An arginine on an exposed strand marks this site on the FeoA-like domain of an Eggerthellaceae ferrous iron transporter protein. Beside the strand lies a leucine-rich helical patch bordered by a histidine and acidic residues. The binder is a nanobody, numbered sequentially along its chain. All structures and binding changes here come from computer prediction, not measurement.

Target: MGDEVMVLSEVKKNGVYHVKHLDGSDDLNRHLENLGFVPGESVTVVSRIAGNVIVNVKGSRVALSSELARNIVI

Starting nanobody: QVQLVESGGGLVQAGGSLRLSCAASGRIFSILSMGWFRQAQGKEREFVATISGIDGSTYYTNSVKGRFTISRDDATNTVYLQMNSLKPEDTAIYYCAAWLFVPLDNPYSASTANYWGQGTQVTVSS

At the start, the binder's CDR3 runs along the target's strand from R61 to A63 and reaches the helical patch, while CDR1 sits by the target's E67. Every replacement is in the binder, made on the working design, the best so far.

Q: Is V102D+D105Y, in CDR3, predicted to be better, worse or a tie?

A: Far worse. V102 had a backbone hydrogen bond with the target's A63, and D105 a salt bridge with its R61. The design can no longer be placed reliably. Tyrosine cannot supply that negative charge, but either replacement could be responsible.

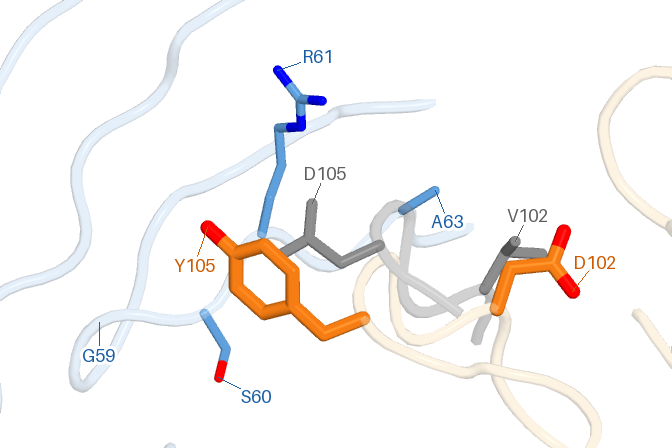
V102D+D105Y near the target's R61 and A63, with old side chains gray, new ones orange and target residues blue. Here and below, any dashes link polar atoms that lie close in one sampled model; a bond that most other predictions lack is treated as absent in the text.

Q: Does F101L+Y115W, in CDR3, leave predicted affinity intact?

A: No, it drops sharply. F101 nestled among the target's L35, L64 and L68, while Y115 hydrogen-bonded to its D27 and leaned on H31. No dependable complex emerges. Leucine may underfill the patch, and tryptophan lacks tyrosine's hydroxyl.

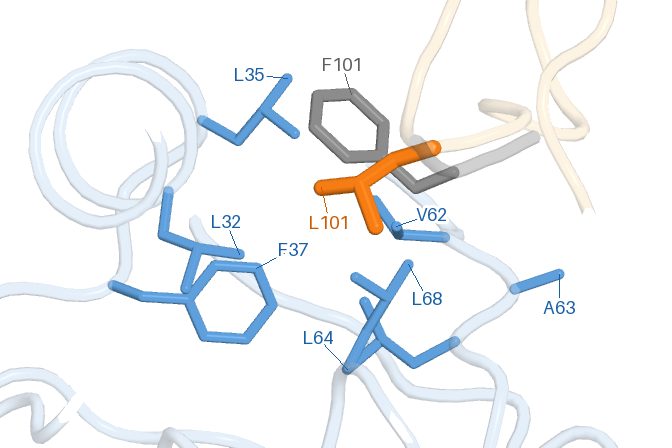
F101L among the target's L35, L64 and L68.

Q: How does P103L, in CDR3, fare against the working design?

A: It fares better in the prediction and is carried forward. Proline only grazed the target's R61 and V62, whereas leucine rests against V62, plausibly covering more nonpolar surface. The binder's F101 also gains V62 as L104 loses it, and F29 reaches the target's E67.

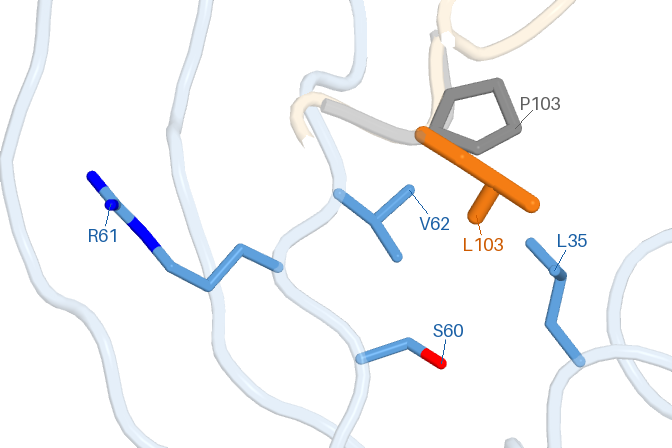
P103L beside the target's L35, R61 and V62.

Q: Better, worse or tie: what is predicted for F29Y+L104A, in CDR1 and CDR3?

A: Much worse. F29 touched the target's E67. L104 lay against the target's I54 and R61, with a backbone hydrogen bond to R61. The binding position becomes uncertain. Alanine removes most of that nonpolar side chain, a plausible cause, though F29Y may contribute.

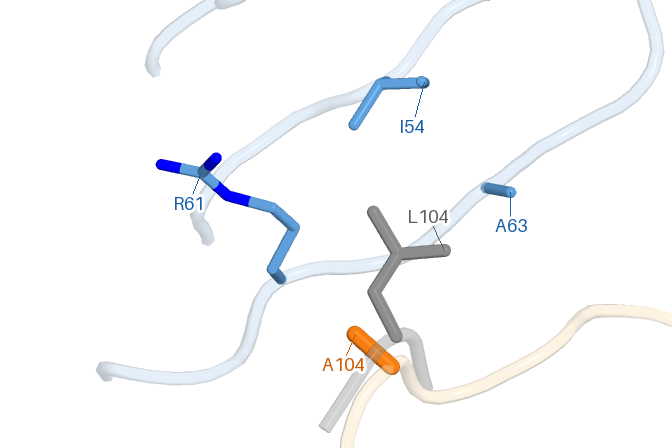
L104A near the target's I54, R61 and A63.

Q: Does modelled affinity survive L32I+I54S, in CDR1 and CDR2?

A: It actually increases, and this becomes the working design. The binder's L32 touched the target's A63, and the binder's I54 brushed N52 and A63. Neither new residue keeps a consistent contact, but the binder's L103 now reaches the target's L35. The loops may settle more favorably, though neither replacement can be credited alone.

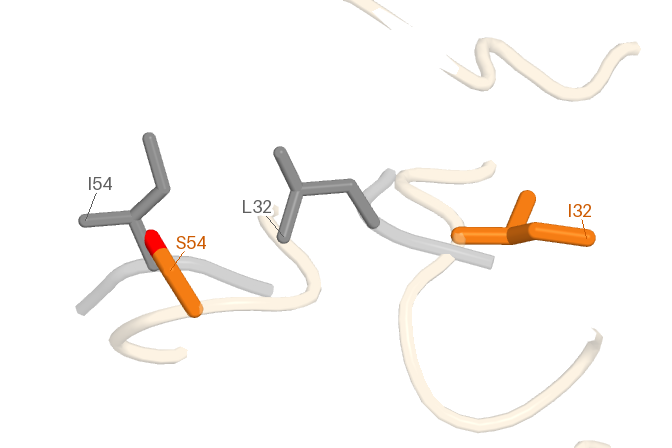
L32I+I54S, with the old binder laid onto the new pose and no target residue close enough to draw.

Q: How does N106G+N114H, in CDR3, compare?

A: It is predicted to fare far worse. N106 had no lasting target contact, but N114 sat against the target's H31 and hydrogen-bonded to it. The new design finds no convincing placement. Histidine may fit poorly there, or glycine may loosen the loop.

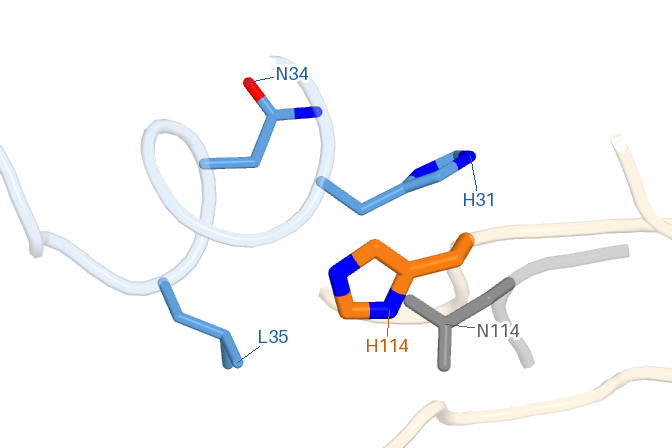
N114H near the target's H31, N34 and L35.

Q: Which predicted tag suits S30Q+Y115K, in CDR1 and CDR3: better, worse or tie?

A: Worse, by a wide margin. S30 hydrogen-bonded to the target's E67, and Y115 to its D27. Both new side chains can donate hydrogen bonds, yet no reliable complex forms. Their length and flexibility may suit these spots poorly.

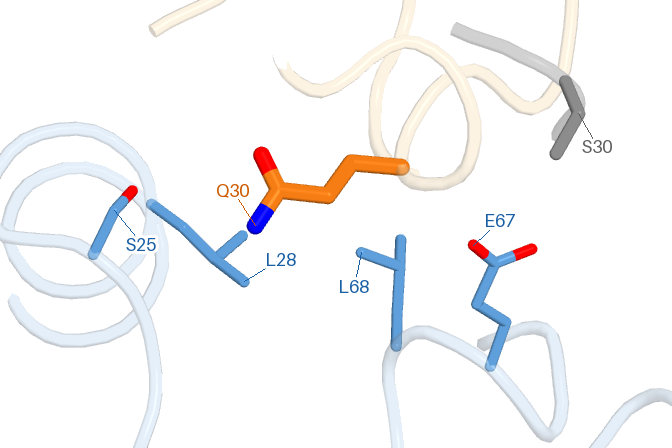
S30Q near the target's L28, E67 and L68, with the variant laid onto the earlier pose.

Q: Is computed affinity preserved with D105E+N114L, in CDR3?

A: No, it falls steeply. Glutamate keeps the charge but only skims the target's R61, losing the salt bridge. Leucine still touches the target's H31 but cannot hydrogen-bond to it. The binder's Q1, S30 and L100 lose contacts too. Polar pairings here seem to need the right geometry as well as the right chemistry.

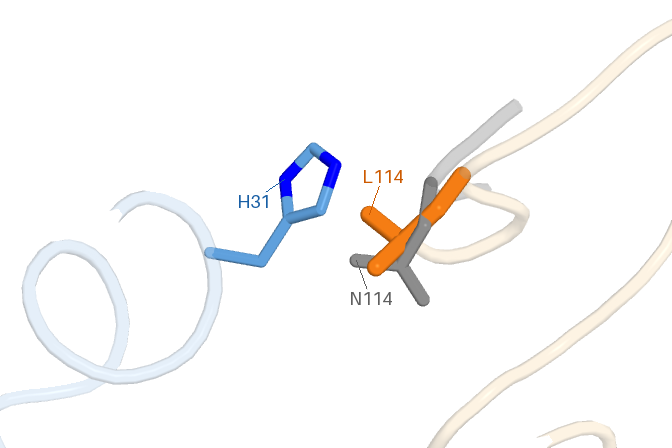
N114L beside the target's H31.

Q: How does L104E+N114D, in CDR3, fare?

A: Far worse, by prediction. Acids replace the leucine that covered the target's I54 and R61 and the asparagine bonded to its H31. Although an acid near arginine or histidine sounds attractive, the binder's placement becomes doubtful, and the two effects cannot be separated here.

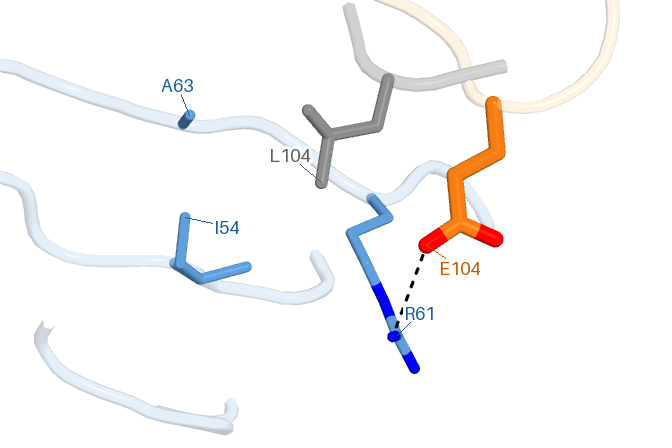
L104E near the target's I54, R61 and A63.

Q: Is L104D alone predicted to be better, worse or a tie?

A: Far worse, with no trustworthy complex. This isolates position 104. As with alanine and glutamate, the likely problem is losing a large nonpolar side chain against the target's I54 and R61, whose long hydrocarbon stem suits leucine.

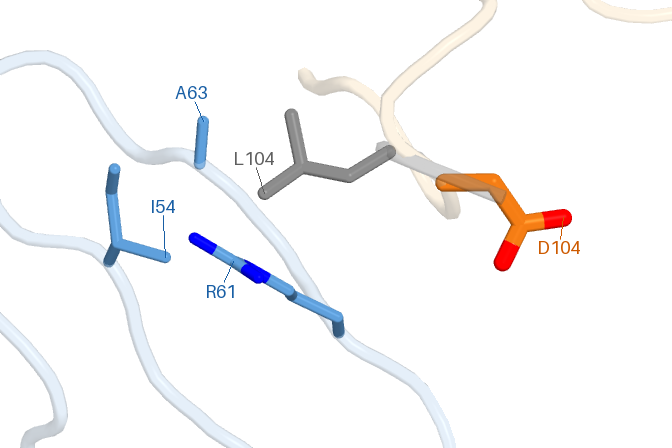
L104D near the target's I54, R61 and A63.

Q: Does S30I, in CDR1, leave predicted affinity intact?

A: Yes, it is about the same, so the working design stays. The hydrogen bond to the target's E67 gives way to contacts with L28, E67 and L68 and a backbone bond to S65. The binder's I32 gains contacts, while L103 loses the target's L35 and Y115 sits less snugly on D27. Gains and losses seem to cancel.

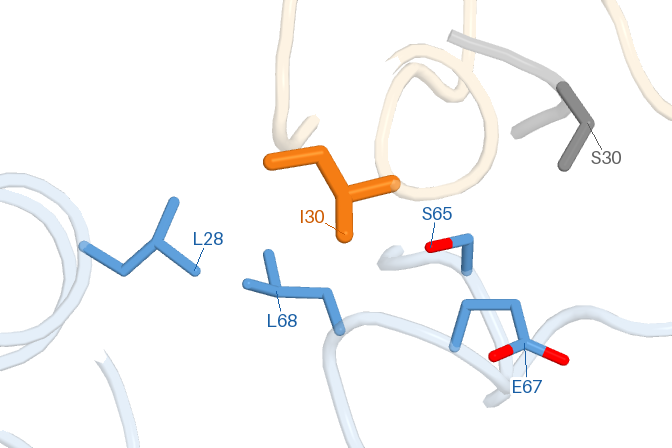
S30I by the target's L28, S65, E67 and L68, with the old binder laid onto the new pose.

Q: How does V102Q+L103R, in CDR3, compare with the working design?

A: It is modelled as much worse. V102 was backbone-bonded to the target's A63, and L103 covered its L35 and V62. No clear binding position remains. Arginine puts a positive charge by that greasy surface and near the target's R61, though glutamine could also disturb the strand pairing.

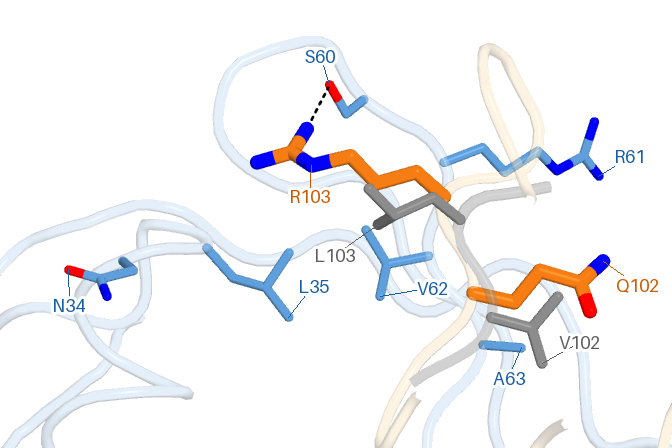
V102Q+L103R near the target's L35, R61, V62 and A63.

Q: Better, worse or tie for R27H+I28P, in CDR1?

A: A predicted tie, so it is not kept. Both old residues only brushed the target's E67, and neither new one holds a contact. This stretch appears to contribute little.

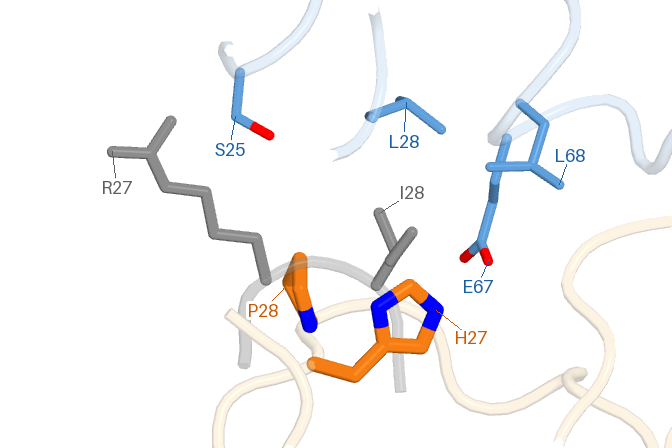
R27H+I28P near the target's L28, E67 and L68.

Q: Does expected affinity hold with I31F+L103V, in CDR1 and CDR3?

A: It actually rises, and both replacements are kept. The binder's I31 touched the target's S65, whereas phenylalanine spreads across S65, E67 and L68. Valine only grazes the target's L35, R61 and V62, where leucine made firmer contact with L35 and V62. The broad ring is a plausible source of the gain, but is not tested alone.

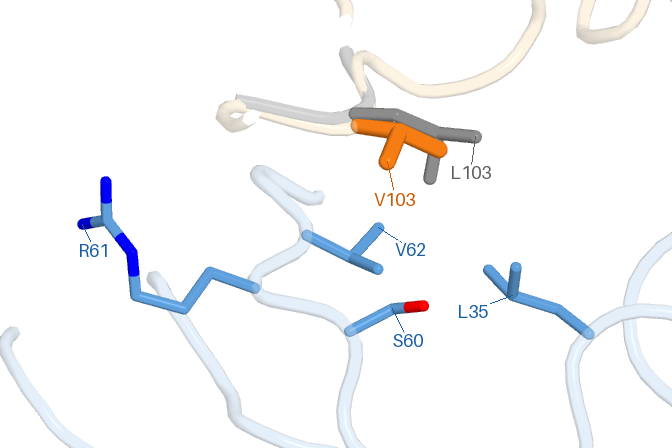
L103V beside the target's L35, R61 and V62.

Q: How does S30I+G53P, in CDR1 and CDR2, fare?

A: About equally in the prediction, and the working design stands. Isoleucine trades serine's hydrogen bond to the target's E67 for contact with E67 and L68 and a backbone bond to S65. Position 53 stays out of contact. The binder's R27 gains a salt bridge with E67, but F101 loses the target's L64 and L68, apparently another even exchange.

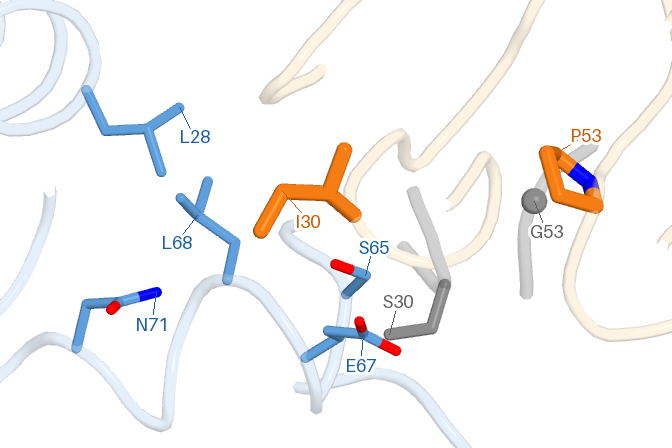
S30I+G53P with the target's S65, E67 and L68, the old binder laid onto the new pose.

Q: Which predicted tag fits T112D+A113V, in CDR3?

A: Worse. Neither position holds a target contact before or after, so contacts do not explain it. The replacements might disturb the loop leading into the binder's N114 and Y115.

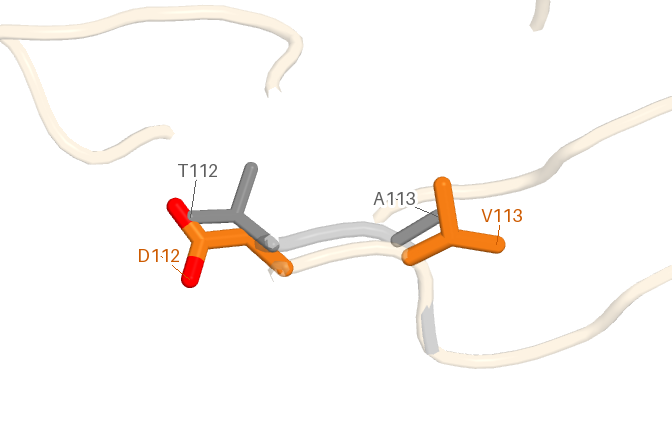
T112D+A113V, with no target residue close enough to draw.

Q: Does S30I alone leave predicted affinity intact now that the binder carries F31 and V103?

A: No, it drops. Isoleucine gives up the hydrogen bond to the target's E67 and only skims L28 and E67. The binder's D105 loses its salt bridge with R61, and Q1 and F31 lose contacts. Isoleucine seems to break even only when it seats well enough to repay the lost bond.

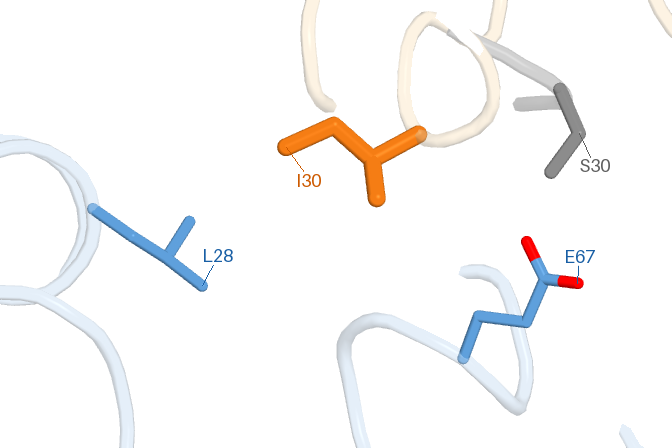
S30I near the target's L28 and E67, with the old binder laid onto the new pose.

Q: How does S30I+A110E, in CDR1 and CDR3, fare?

A: It is predicted to fare worse. Isoleucine again swaps the bond with the target's E67 for a glancing touch. Position 110 makes no steady contact with either side chain, so S30I may account for the decline.

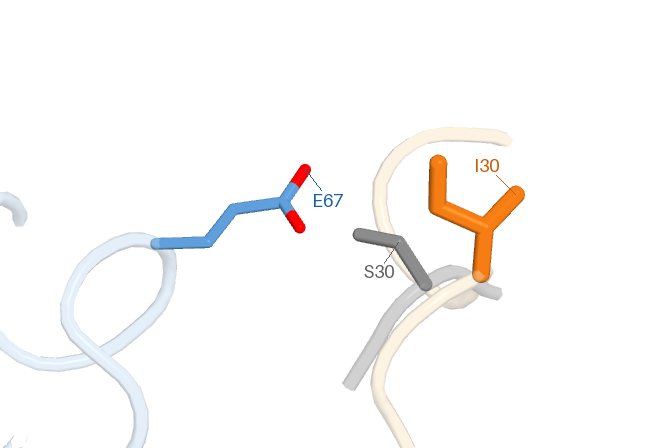
S30I beside the target's E67.

Q: Is N114D alone, in CDR3, predicted to be better, worse or a tie?

A: Far worse. Aspartate still touches and hydrogen-bonds to the target's H31, so the contacts offer no explanation. A charge may be costly to bury here. With histidine and leucine also appearing only in poorer designs, the position seems to prefer asparagine's small neutral amide.

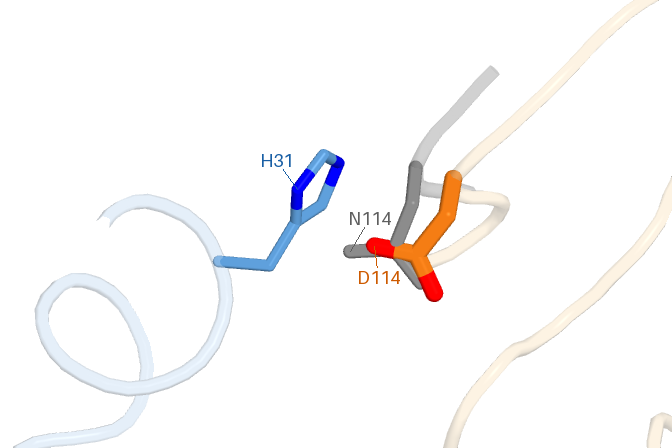
N114D beside the target's H31.

The best design overall carries I31F+L32I+I54S+P103V. It is predicted to bind far better than the start, with moderate confidence in the modelled interface.

Final nanobody: QVQLVESGGGLVQAGGSLRLSCAASGRIFSFISMGWFRQAQGKEREFVATISGSDGSTYYTNSVKGRFTISRDDATNTVYLQMNSLKPEDTAIYYCAAWLFVVLDNPYSASTANYWGQGTQVTVSS

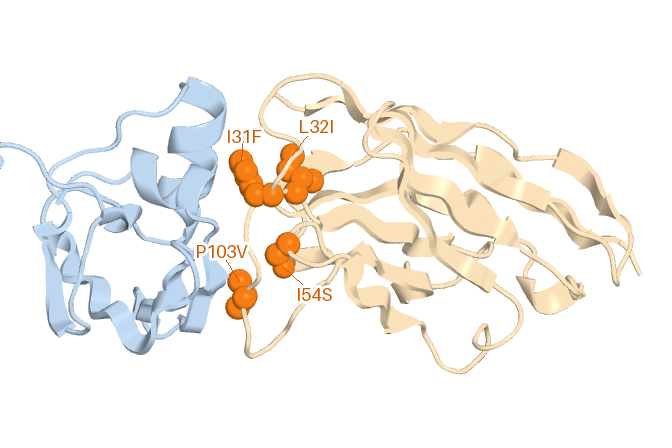
The whole final complex, with the target pale blue, the binder pale orange and side chains that differ from the start as orange spheres.

The predictions favor a CDR3 whose backbone pairs with the target's A63 and R61 through binder positions 102 and 104. Around that pairing, they favor an aromatic F101 in the target's leucine patch, a nonpolar residue at 103, leucine at 104 against the target's I54 and R61, and a short acid at 105 for R61. The binder's neutral N114 suits the target's H31, and Y115 bonds to its D27. In CDR1, they favor serine at 30 for the target's E67 and a broad ring at 31 across S65, E67 and L68. Several of these preferences rest on paired replacements. The clearest predicted thing to avoid is aspartate at 104 or 114, even with an arginine or histidine close by. Shrinking the side chains at 101 or 104, placing a charge at 102 or 103, and giving up serine's hydrogen bond at 30 also look risky.